The site on this target, a MoaD/ThiS family protein from the Asgard group, posed a problem of mixed chemistry. Nonpolar residues lay among charged side chains and exposed backbone, across a short helix and neighbouring loops, so a binder had to cover greasy surface without stranding polar groups. All structures and effects on binding described here came from computation, not from experiment.

Target sequence: MIILSRALEKAGAKTITVSKSITVSQLLEELKLSDTHVVLVDGKKADLDTELNEDDKVVILPIIAGG

Starting nanobody sequence: QVQLVESGGGLVQPGGSLRLSCVDSRSISSSYSRNWYRQAPGKERELVAALISEDYPYYADSVKGRFTISRDNAKNTVYLQMRDLKPEDTAVYYCNLESLVEPEPTPWGQGTQVTVSS

Predicted structure:
């Protein structure tokens, strides 16, 4: 599924799907991202220990908090 | 029928301030971005500010540092606090919701006019 939002586009967000169950922490590690990004699952912030599944709508949103 | 209602516009001198309000009769949800757009005559509607998933703001470069988006979920209201207003901020301002989960139609309301004039 493609999530189409002008706000997400302008904010530099990326929409992904996962091919296996992994945690938010594992996803960020695989993408080499840090606390400069937040992961949204079905539009809601997900904690690092949240498990992501193939059916989840996952958005990676960069946050500009002083760098 | 769910309808977003904008208010708070008006005539103000350069350097002045206004606070716009957008009331949505639905329960506010983190699965939406709550946005402010504006459209000046003869120009395309442009995104000015957004509150993504309740807590992650976005601002267009032209308004950064002067505008602040905020929310009051108890009142189902999103605000746009505008400071240091300039003539180029003159436009009709619209609010809307955009789903963060799936595409949805976004009908536009009538908006609220902001006029910045010396």
């Amino acid at each position: 599924m493609i999530i189409l939002s002008r706000a997400l586009e302008k904010a530099g967000a990326k929409t992904i799907t996962v091919s296996k169950s992994i945690t938010v922490s594992q996803l960020l590690e695989e993408l080499k991202l840090s606390d400069t990004h937040v992961v949204l699952v079905d539009g809601k912030k997900a904690d690092l220990d949240t498990e992501l599944n193939e059916d989840d709508k996952v958005v990676i949103l960069p946050i500009i908090a002083g760098g | 029928q769910v309808q977003l209602v904008e208010s708070g516009g008006g005539l103000v001198q350069p350097g002045g301030s206004l606070r716009l309000s957008c009331v949505d009769s639905r329960s506010i949800s983190s699965s939406y971005s709550r946005n402010w757009y504006r459209q000046a005559p003869g120009k395309e509607r442009e995104l000015v500010a957004a509150l993504i998933s309740e807590d992650y703001p976005y601002y267009a470069d032209s308004v950064k540092g002067r505008f602040t988006i905020s929310r009051d979920n108890a009142k189902n209201t999103v605000y746009l606090q505008m400071r240091d207003l300039k003539p180029e901020d003159t436009a009709v301002y619209y609010c809307n919701l955009e789903s963060l989960v799936e595409p949805e139609p976004t009908p536009w309301g009538q908006g609220t006019q902001v006029t910045v004039s010396s």

Residues are numbered sequentially along each chain, not by an antibody scheme. Target residues are labelled as such, and all others are the binder's. Each mutant was built on and compared with the reference, the best design up to that point.

## Mutant 1: S30N, I52W, V101I

S30 in CDR1 grazed target G43 and K44, I52 in CDR2 lay against target A7, L8 and L61, and V101 in CDR3 met target D42 and K57. Within the binder, these changes greatly decreased predicted affinity. No reliable complex emerged. Tryptophan may have been too bulky at 52, although its effect was not isolated.

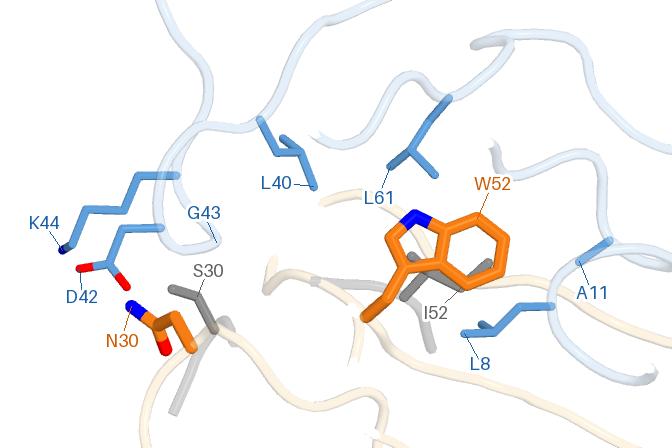
I52W and S30N near target L8, G43, K44 and L61, with old side chains gray, new ones orange and target residues blue. These views use one predicted model apiece and draw its polar contacts as dashes; the text goes by what most predictions agree on, which may be fewer bonds.

## Mutant 2: I52L, S99W, V101Y

Alongside the swaps at I52 and V101, this mutant replaced S99, a CDR3 residue that brushed target L4 and S5. The mutations rendered the binder far less potent in the prediction, with no dependable placement. Adding two aromatic rings could have crowded CDR3, but the reshaped side chain at 52 was also a suspect.

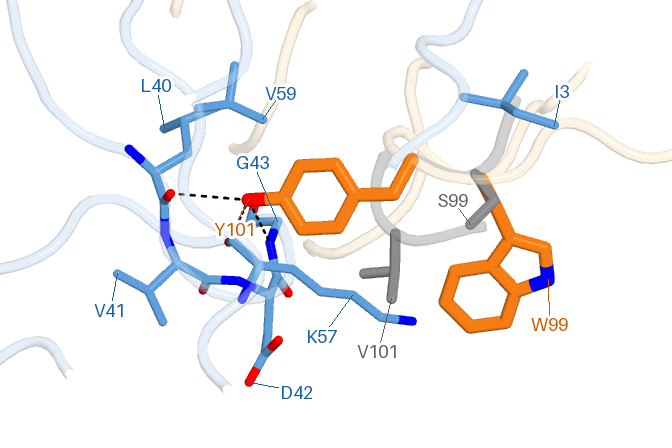
V101Y and S99W near target I3, D42, K57 and V59.

## Mutant 3: S53I

S53 in CDR2 touched target L40 and hydrogen-bonded to the backbone of target G43. With S53I, the model suggested, the binder may well bind more avidly, and this became the reference.

Isoleucine gave up the hydrogen bond but kept target L40 and reached target K45. Nearby, Y56 gained target I64 and a hydrogen bond to the backbone of target P62, while I52 lost target L61. Covering leucine and probably the hydrocarbon stem of lysine seemed to be worth more than serine's polar contact.

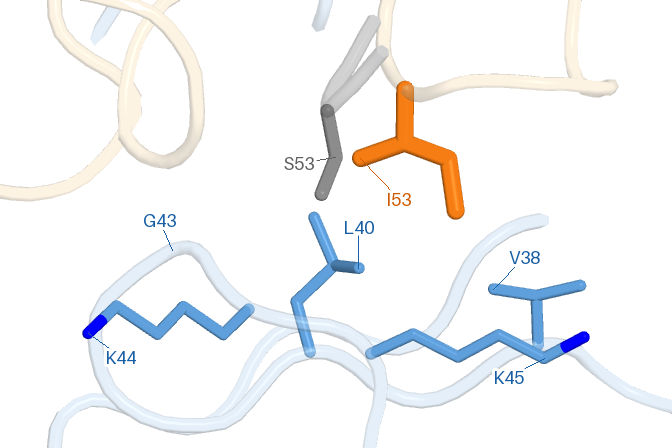
S53I beside target V38, L40, G43 and K45.

## Mutant 4: I52F, Y56N, S99G

I52 now rested on target A7, and S99 skimmed target S5. Y56 in CDR2 covered target V38, L61, P62 and I64, besides making its hydrogen bond. These changes sharply decreased computed affinity and left the binding orientation uncertain. Losing the ring at 56 while inserting one at 52 may have spoiled the fit of CDR2.

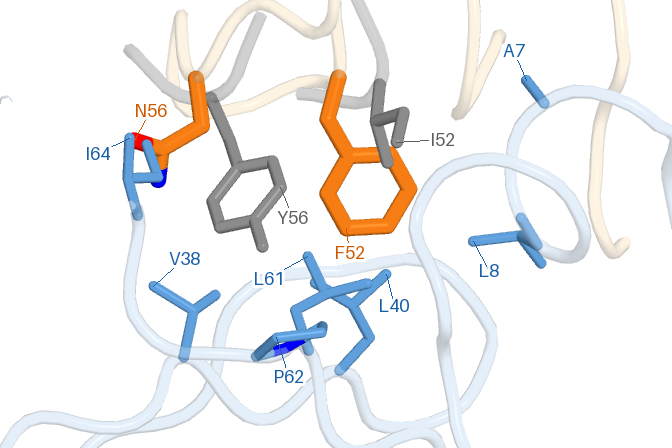
Y56N and I52F, overlaid on the reference pose, near target A7, V38, L61 and P62.

## Mutant 5: Y56S

This mutation removed only the tyrosine spanning target V38, L61, P62 and I64. Y56S rendered the binder less potent, as modelled. Serine hydrogen-bonded to the backbone of target I64 and I53 picked up target L61, but framework L47 lost target R6. A small polar group apparently could not replace the ring's broad nonpolar coverage.

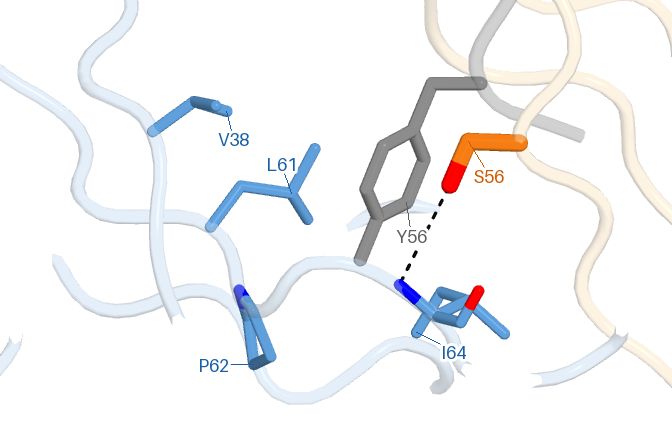
Y56S beside target V38, L61, P62 and I64.

## Mutant 6: Y58H, L100I, P103N

Y58 in CDR2 lay along target K10 and A11. In CDR3, L100 contacted target L8, and P103 grazed target L4. With these mutations, the binder may well bind far less avidly, according to the prediction.

H58 added a hydrogen bond to the backbone of target K10, I100 added target G43, and N103 made no lasting contact. Elsewhere, I52 lost target A7, L47 lost target R6, and Y56 exchanged its bond to target P62 for one to target K45. The local gains seemed to accompany a less favorable seating.

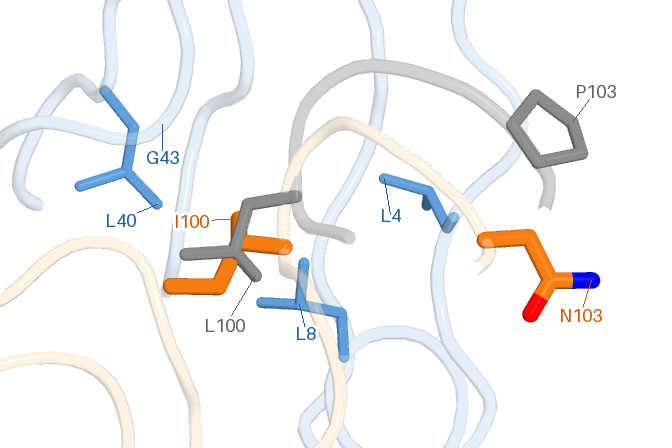
L100I and P103N near target L4, L8, L40 and G43.

## Mutant 7: S33T, A50Y, E98D

S33 in CDR1 and A50 in CDR2 both brushed target A7, with S33 also near target S5. E98 in CDR3 lay against target S5 and R6 and hydrogen-bonded to the backbone of target R6 and A7. The changes greatly decreased predicted affinity, and no convincing pose was found. Aspartate may have been too short to reach the start of the helix, or tyrosine too large beside it.

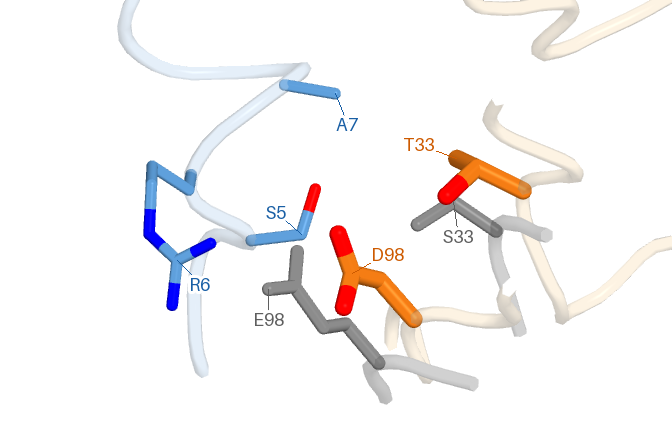
E98D and S33T near target S5, R6 and A7.

## Mutant 8: A50L, Y58S, L100R

All three original residues faced the target helix: A50 lightly at A7, Y58 at K10 and A11, and L100 at L8. The mutations rendered the binder much less potent in the model, which could not place it reliably. Possible causes included crowding at 50, the missing ring at 58 and a long, charged side chain at 100.

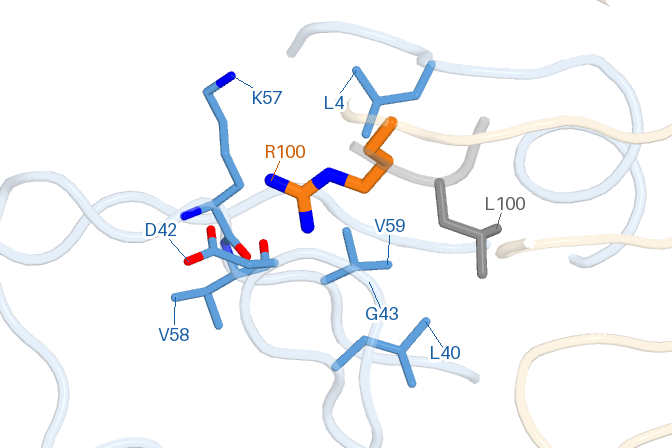
L100R, overlaid on the reference pose, near target L40, D42, K57 and V59.

## Mutant 9: L100W

Here the leucine touching target L8 was the only residue replaced. With L100W, the binder may well bind far less avidly, since the prediction yielded no trustworthy complex. Tryptophan kept the position nonpolar, so its size and rigid shape were the likelier problem.

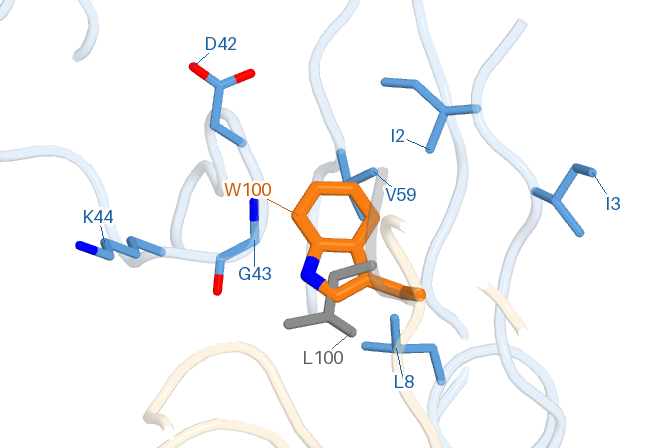
L100W among target I2, L8, G43 and V59.

## Mutant 10: I53V, D55E, L100D

I53 contacted target L40 and K45, D55 in CDR2 grazed target I64, and L100 met target L8. Within the binder, these changes decreased computed affinity.

V53 touched target L40 and K44, E55 formed a salt bridge with target K45, and D100 stayed against target L8. Y56 lost its bond to target P62, and I52 lost target A7. The salt bridge may have been outweighed by a smaller side chain at 53 and a carboxylate beside a leucine.

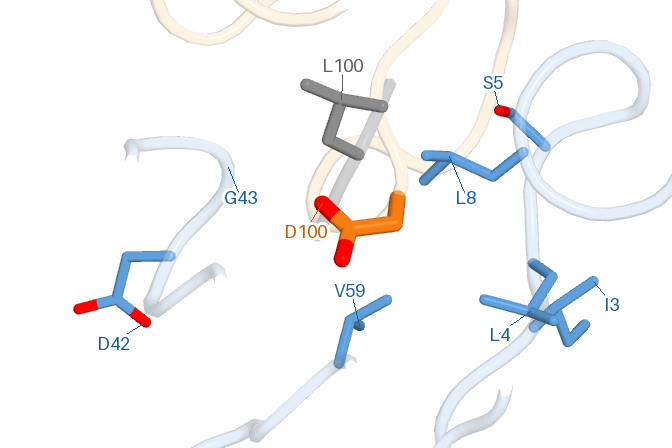
L100D near target L4, S5, L8 and D42.

## Mutant 11: Y56W

Y56 covered the patch from target V38 to L61, P62 and I64, and bonded to the backbone of target P62. Y56W rendered the binder far less potent by prediction, with no credible pose. Since serine had also fared worse, the site seemed to call for tyrosine's particular dimensions, and perhaps its hydroxyl.

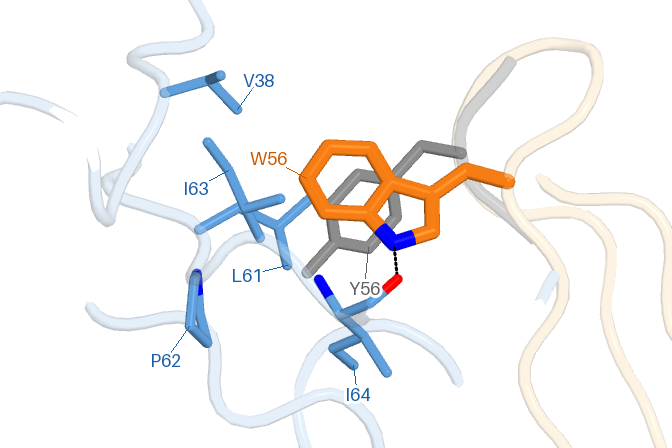
Y56W beside target V38, L61, P62 and I64.

## Mutant 12: S30K

S30 sat at the rim, in faint contact with target G43 and K44. With S30K, the modelled binder may well bind about as before, and the reference was kept. Lysine only skimmed target G43, and its charge probably remained in solvent.

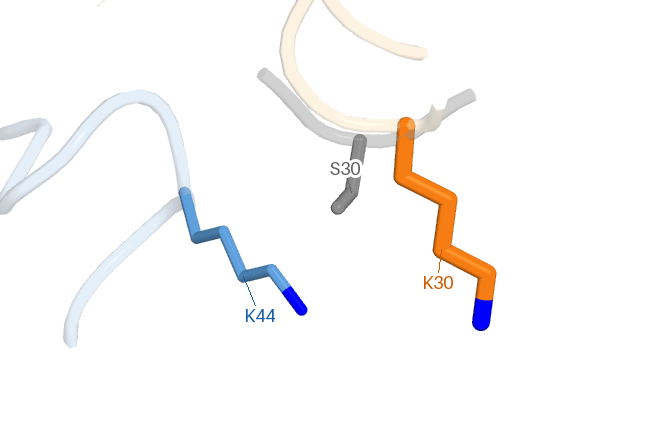
S30K near target K44.

## Mutant 13: N35P, S99G, L100I

N35 in CDR1 brushed target A7, S99 brushed target S5, and L100 contacted target L8. These changes greatly decreased predicted affinity.

P35 made no stable contact, and G99 stayed marginal. I100 added target G43 and a backbone-to-backbone hydrogen bond with target S5, but I52 lost target A7 and Y56 lost target I64 and its bond to target P62. Proline and glycine both alter backbone preferences, which may have disturbed the binding surface.

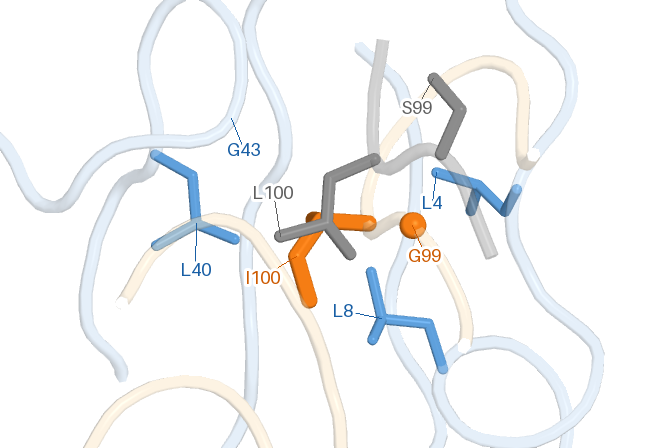
L100I and S99G near target L4, L8, L40 and G43.

## Mutant 14: L100I

This mutant isolated the exchange of leucine for its isomer opposite target L8. L100I rendered the binder less potent in the calculation. Isoleucine touched target L40 and G43 as well as L8, so the contacts did not explain the loss. Branching nearer the backbone may have strained CDR3.

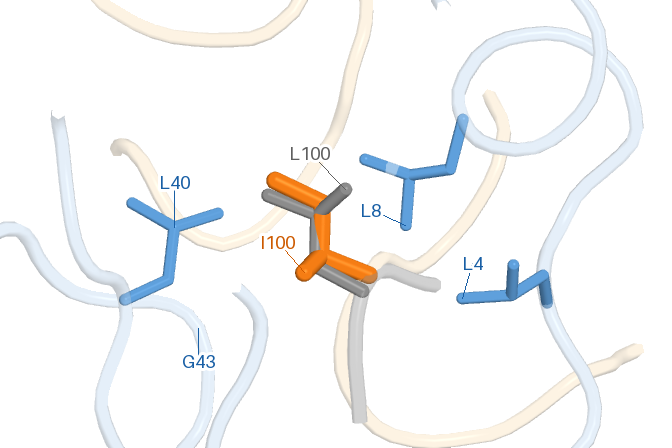
L100I beside target L4, L8, L40 and G43.

## Mutant 15: Y56F, S99G, V101F

Y56 held its patch and its bond to target P62, S99 skimmed target S5, and V101 touched target D42. With these mutations, the binder may well bind much less avidly, the model indicated.

F56 lacked the hydrogen bond and touched only target V38 and I63, while G99 remained peripheral. F101 spread across target I2, L4, L8, L40, D42, G43 and V59. CDR3 gained backbone hydrogen bonds to target I3 and S5, while framework Y37 lost target R6. The extensive new CDR3 contacts apparently did not offset the losses elsewhere.

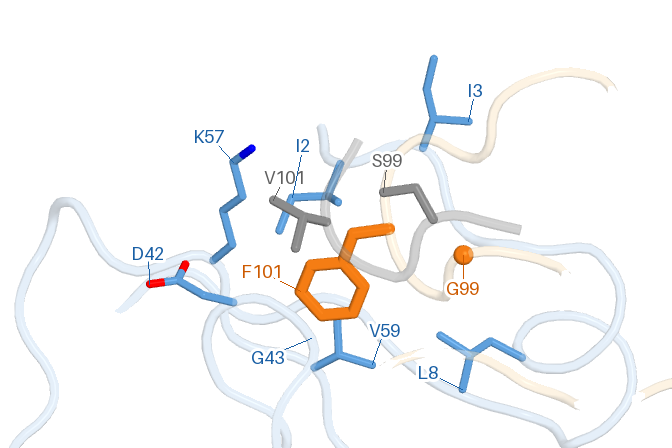
V101F and S99G near target I2, L8, D42 and V59.

## Mutant 16: P57M, V101I, T106S

P57 in CDR2 grazed target I64, V101 touched target D42, and T106 in CDR3 had no consistent target contact. Together the changes increased predicted affinity, and all three were carried into the new reference.

M57 brushed target A65, I101 kept target D42, and S106 stayed clear. Y56 moved from target I64 to A65, and Y58 traded target A11 for A65 and G66. Removing proline may have let CDR2 settle against the target's C-terminal tail, but no mutation could be credited individually.

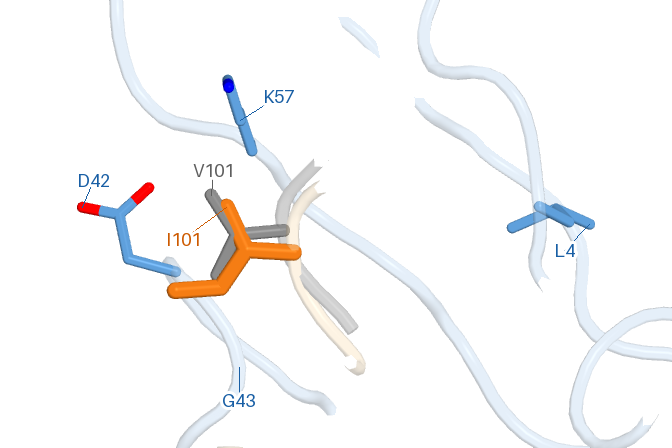
V101I near target L4, D42, G43 and K57.

## Mutant 17: S31T

S31 in CDR1 lightly touched target D42, G43 and K44. S31T rendered the binder neither clearly more nor less potent in the prediction, and was not kept. Threonine sat more firmly against target G43 and K44, and Y56 regained target V38. An extra methyl at this exposed edge probably buried little.

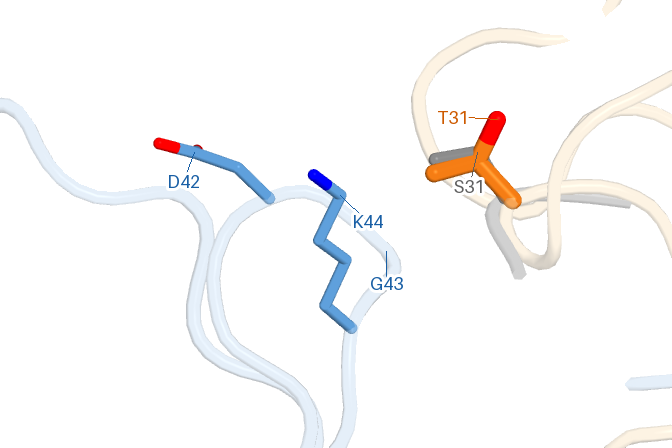
S31T beside target D42, G43 and K44.

## Mutant 18: I52V, E98L, P103L

I52 rested on target A7 and P103 on target I3, while E98 met target S5 and bonded to the backbone of target A7. With these mutations, the binder may well bind far less avidly, as no secure pose was predicted. Leucine cannot accept glutamate's side-chain hydrogen bonds, a plausible cause, though not an isolated one.

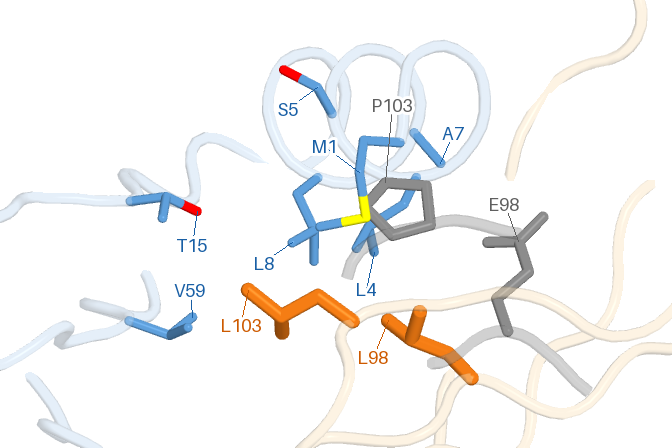
E98L and P103L near target L4, S5, A7 and L8.

## Mutant 19: S31G, Y58H, I101V

S31 skimmed target D42, G43 and K44, Y58 spanned target K10, A65 and G66, and I101 touched target D42. These changes decreased computed affinity.

G31 only grazed target G43, and V101 kept target D42. H58 contacted target K10 and A11 and bonded to the backbone of the former, but both it and Y56 lost target A65. Weaker coverage of the tail may have been responsible, although the return to valine could have contributed.

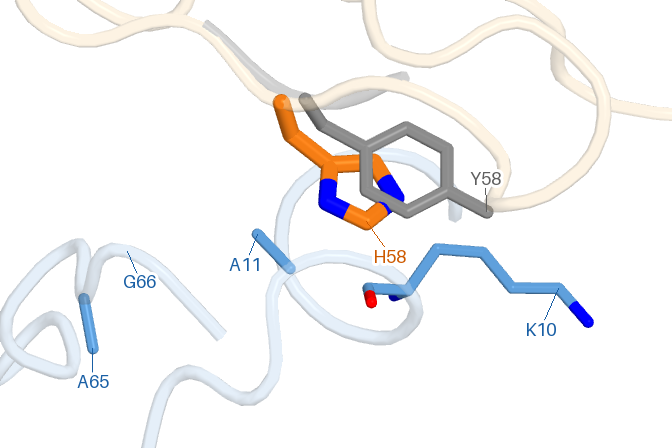
Y58H near target K10, A11, A65 and G66.

## The resulting design and the target's preferences

The best design overall was mutant 16, carrying S53I, P57M, V101I and T106S. It was predicted to bind far better than the starting nanobody, with a confidently modelled interface.

Final sequence: QVQLVESGGGLVQPGGSLRLSCVDSRSISSSYSRNWYRQAPGKERELVAALIIEDYMYYADSVKGRFTISRDNAKNTVYLQMRDLKPEDTAVYYCNLESLIEPEPSPWGQGTQVTVSS

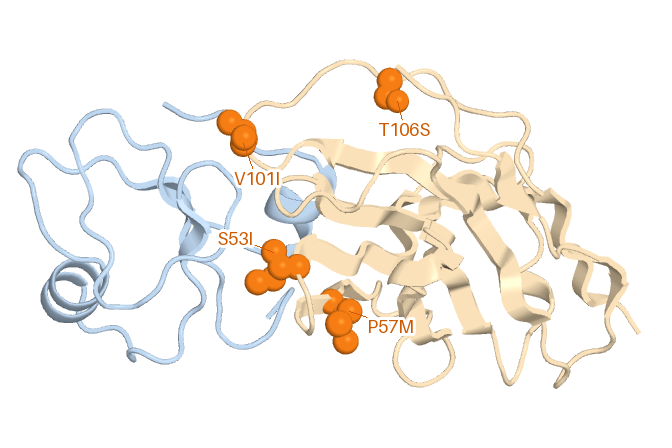
The whole final complex, with the target pale blue, the binder pale orange and side chains that differ from the start as orange spheres.

The predictions favored nonpolar side chains of closely matched shape. Single mutations supported isoleucine at 53, against target V38, L40 and K45; tyrosine at 56, covering target L61, P62 and A65 and bonding to the backbone of target P62; and leucine at 100, against target L8 and G43.

Other preferences rested on combined mutations and were less certain. These were isoleucine at 52 over target A7, tyrosine at 58 between target K10 and the tail, and glutamate at 98 bonding to the helix backbone. Methionine at 57, isoleucine at 101 and serine at 106 helped as a set. Framework Y37 and L47 against the helix, and the salt bridge from E102 to target K57, completed the main interface but were never varied. Rim positions 30 and 31 tolerated the single mutations tried.

The predictions argued against tryptophan at 56 or 100, serine at 56 and even isoleucine at 100. Extra contacts were no guarantee of improvement: they favored a binder that kept its hold on the target's helix, its L40 patch and its C-terminal loop at once.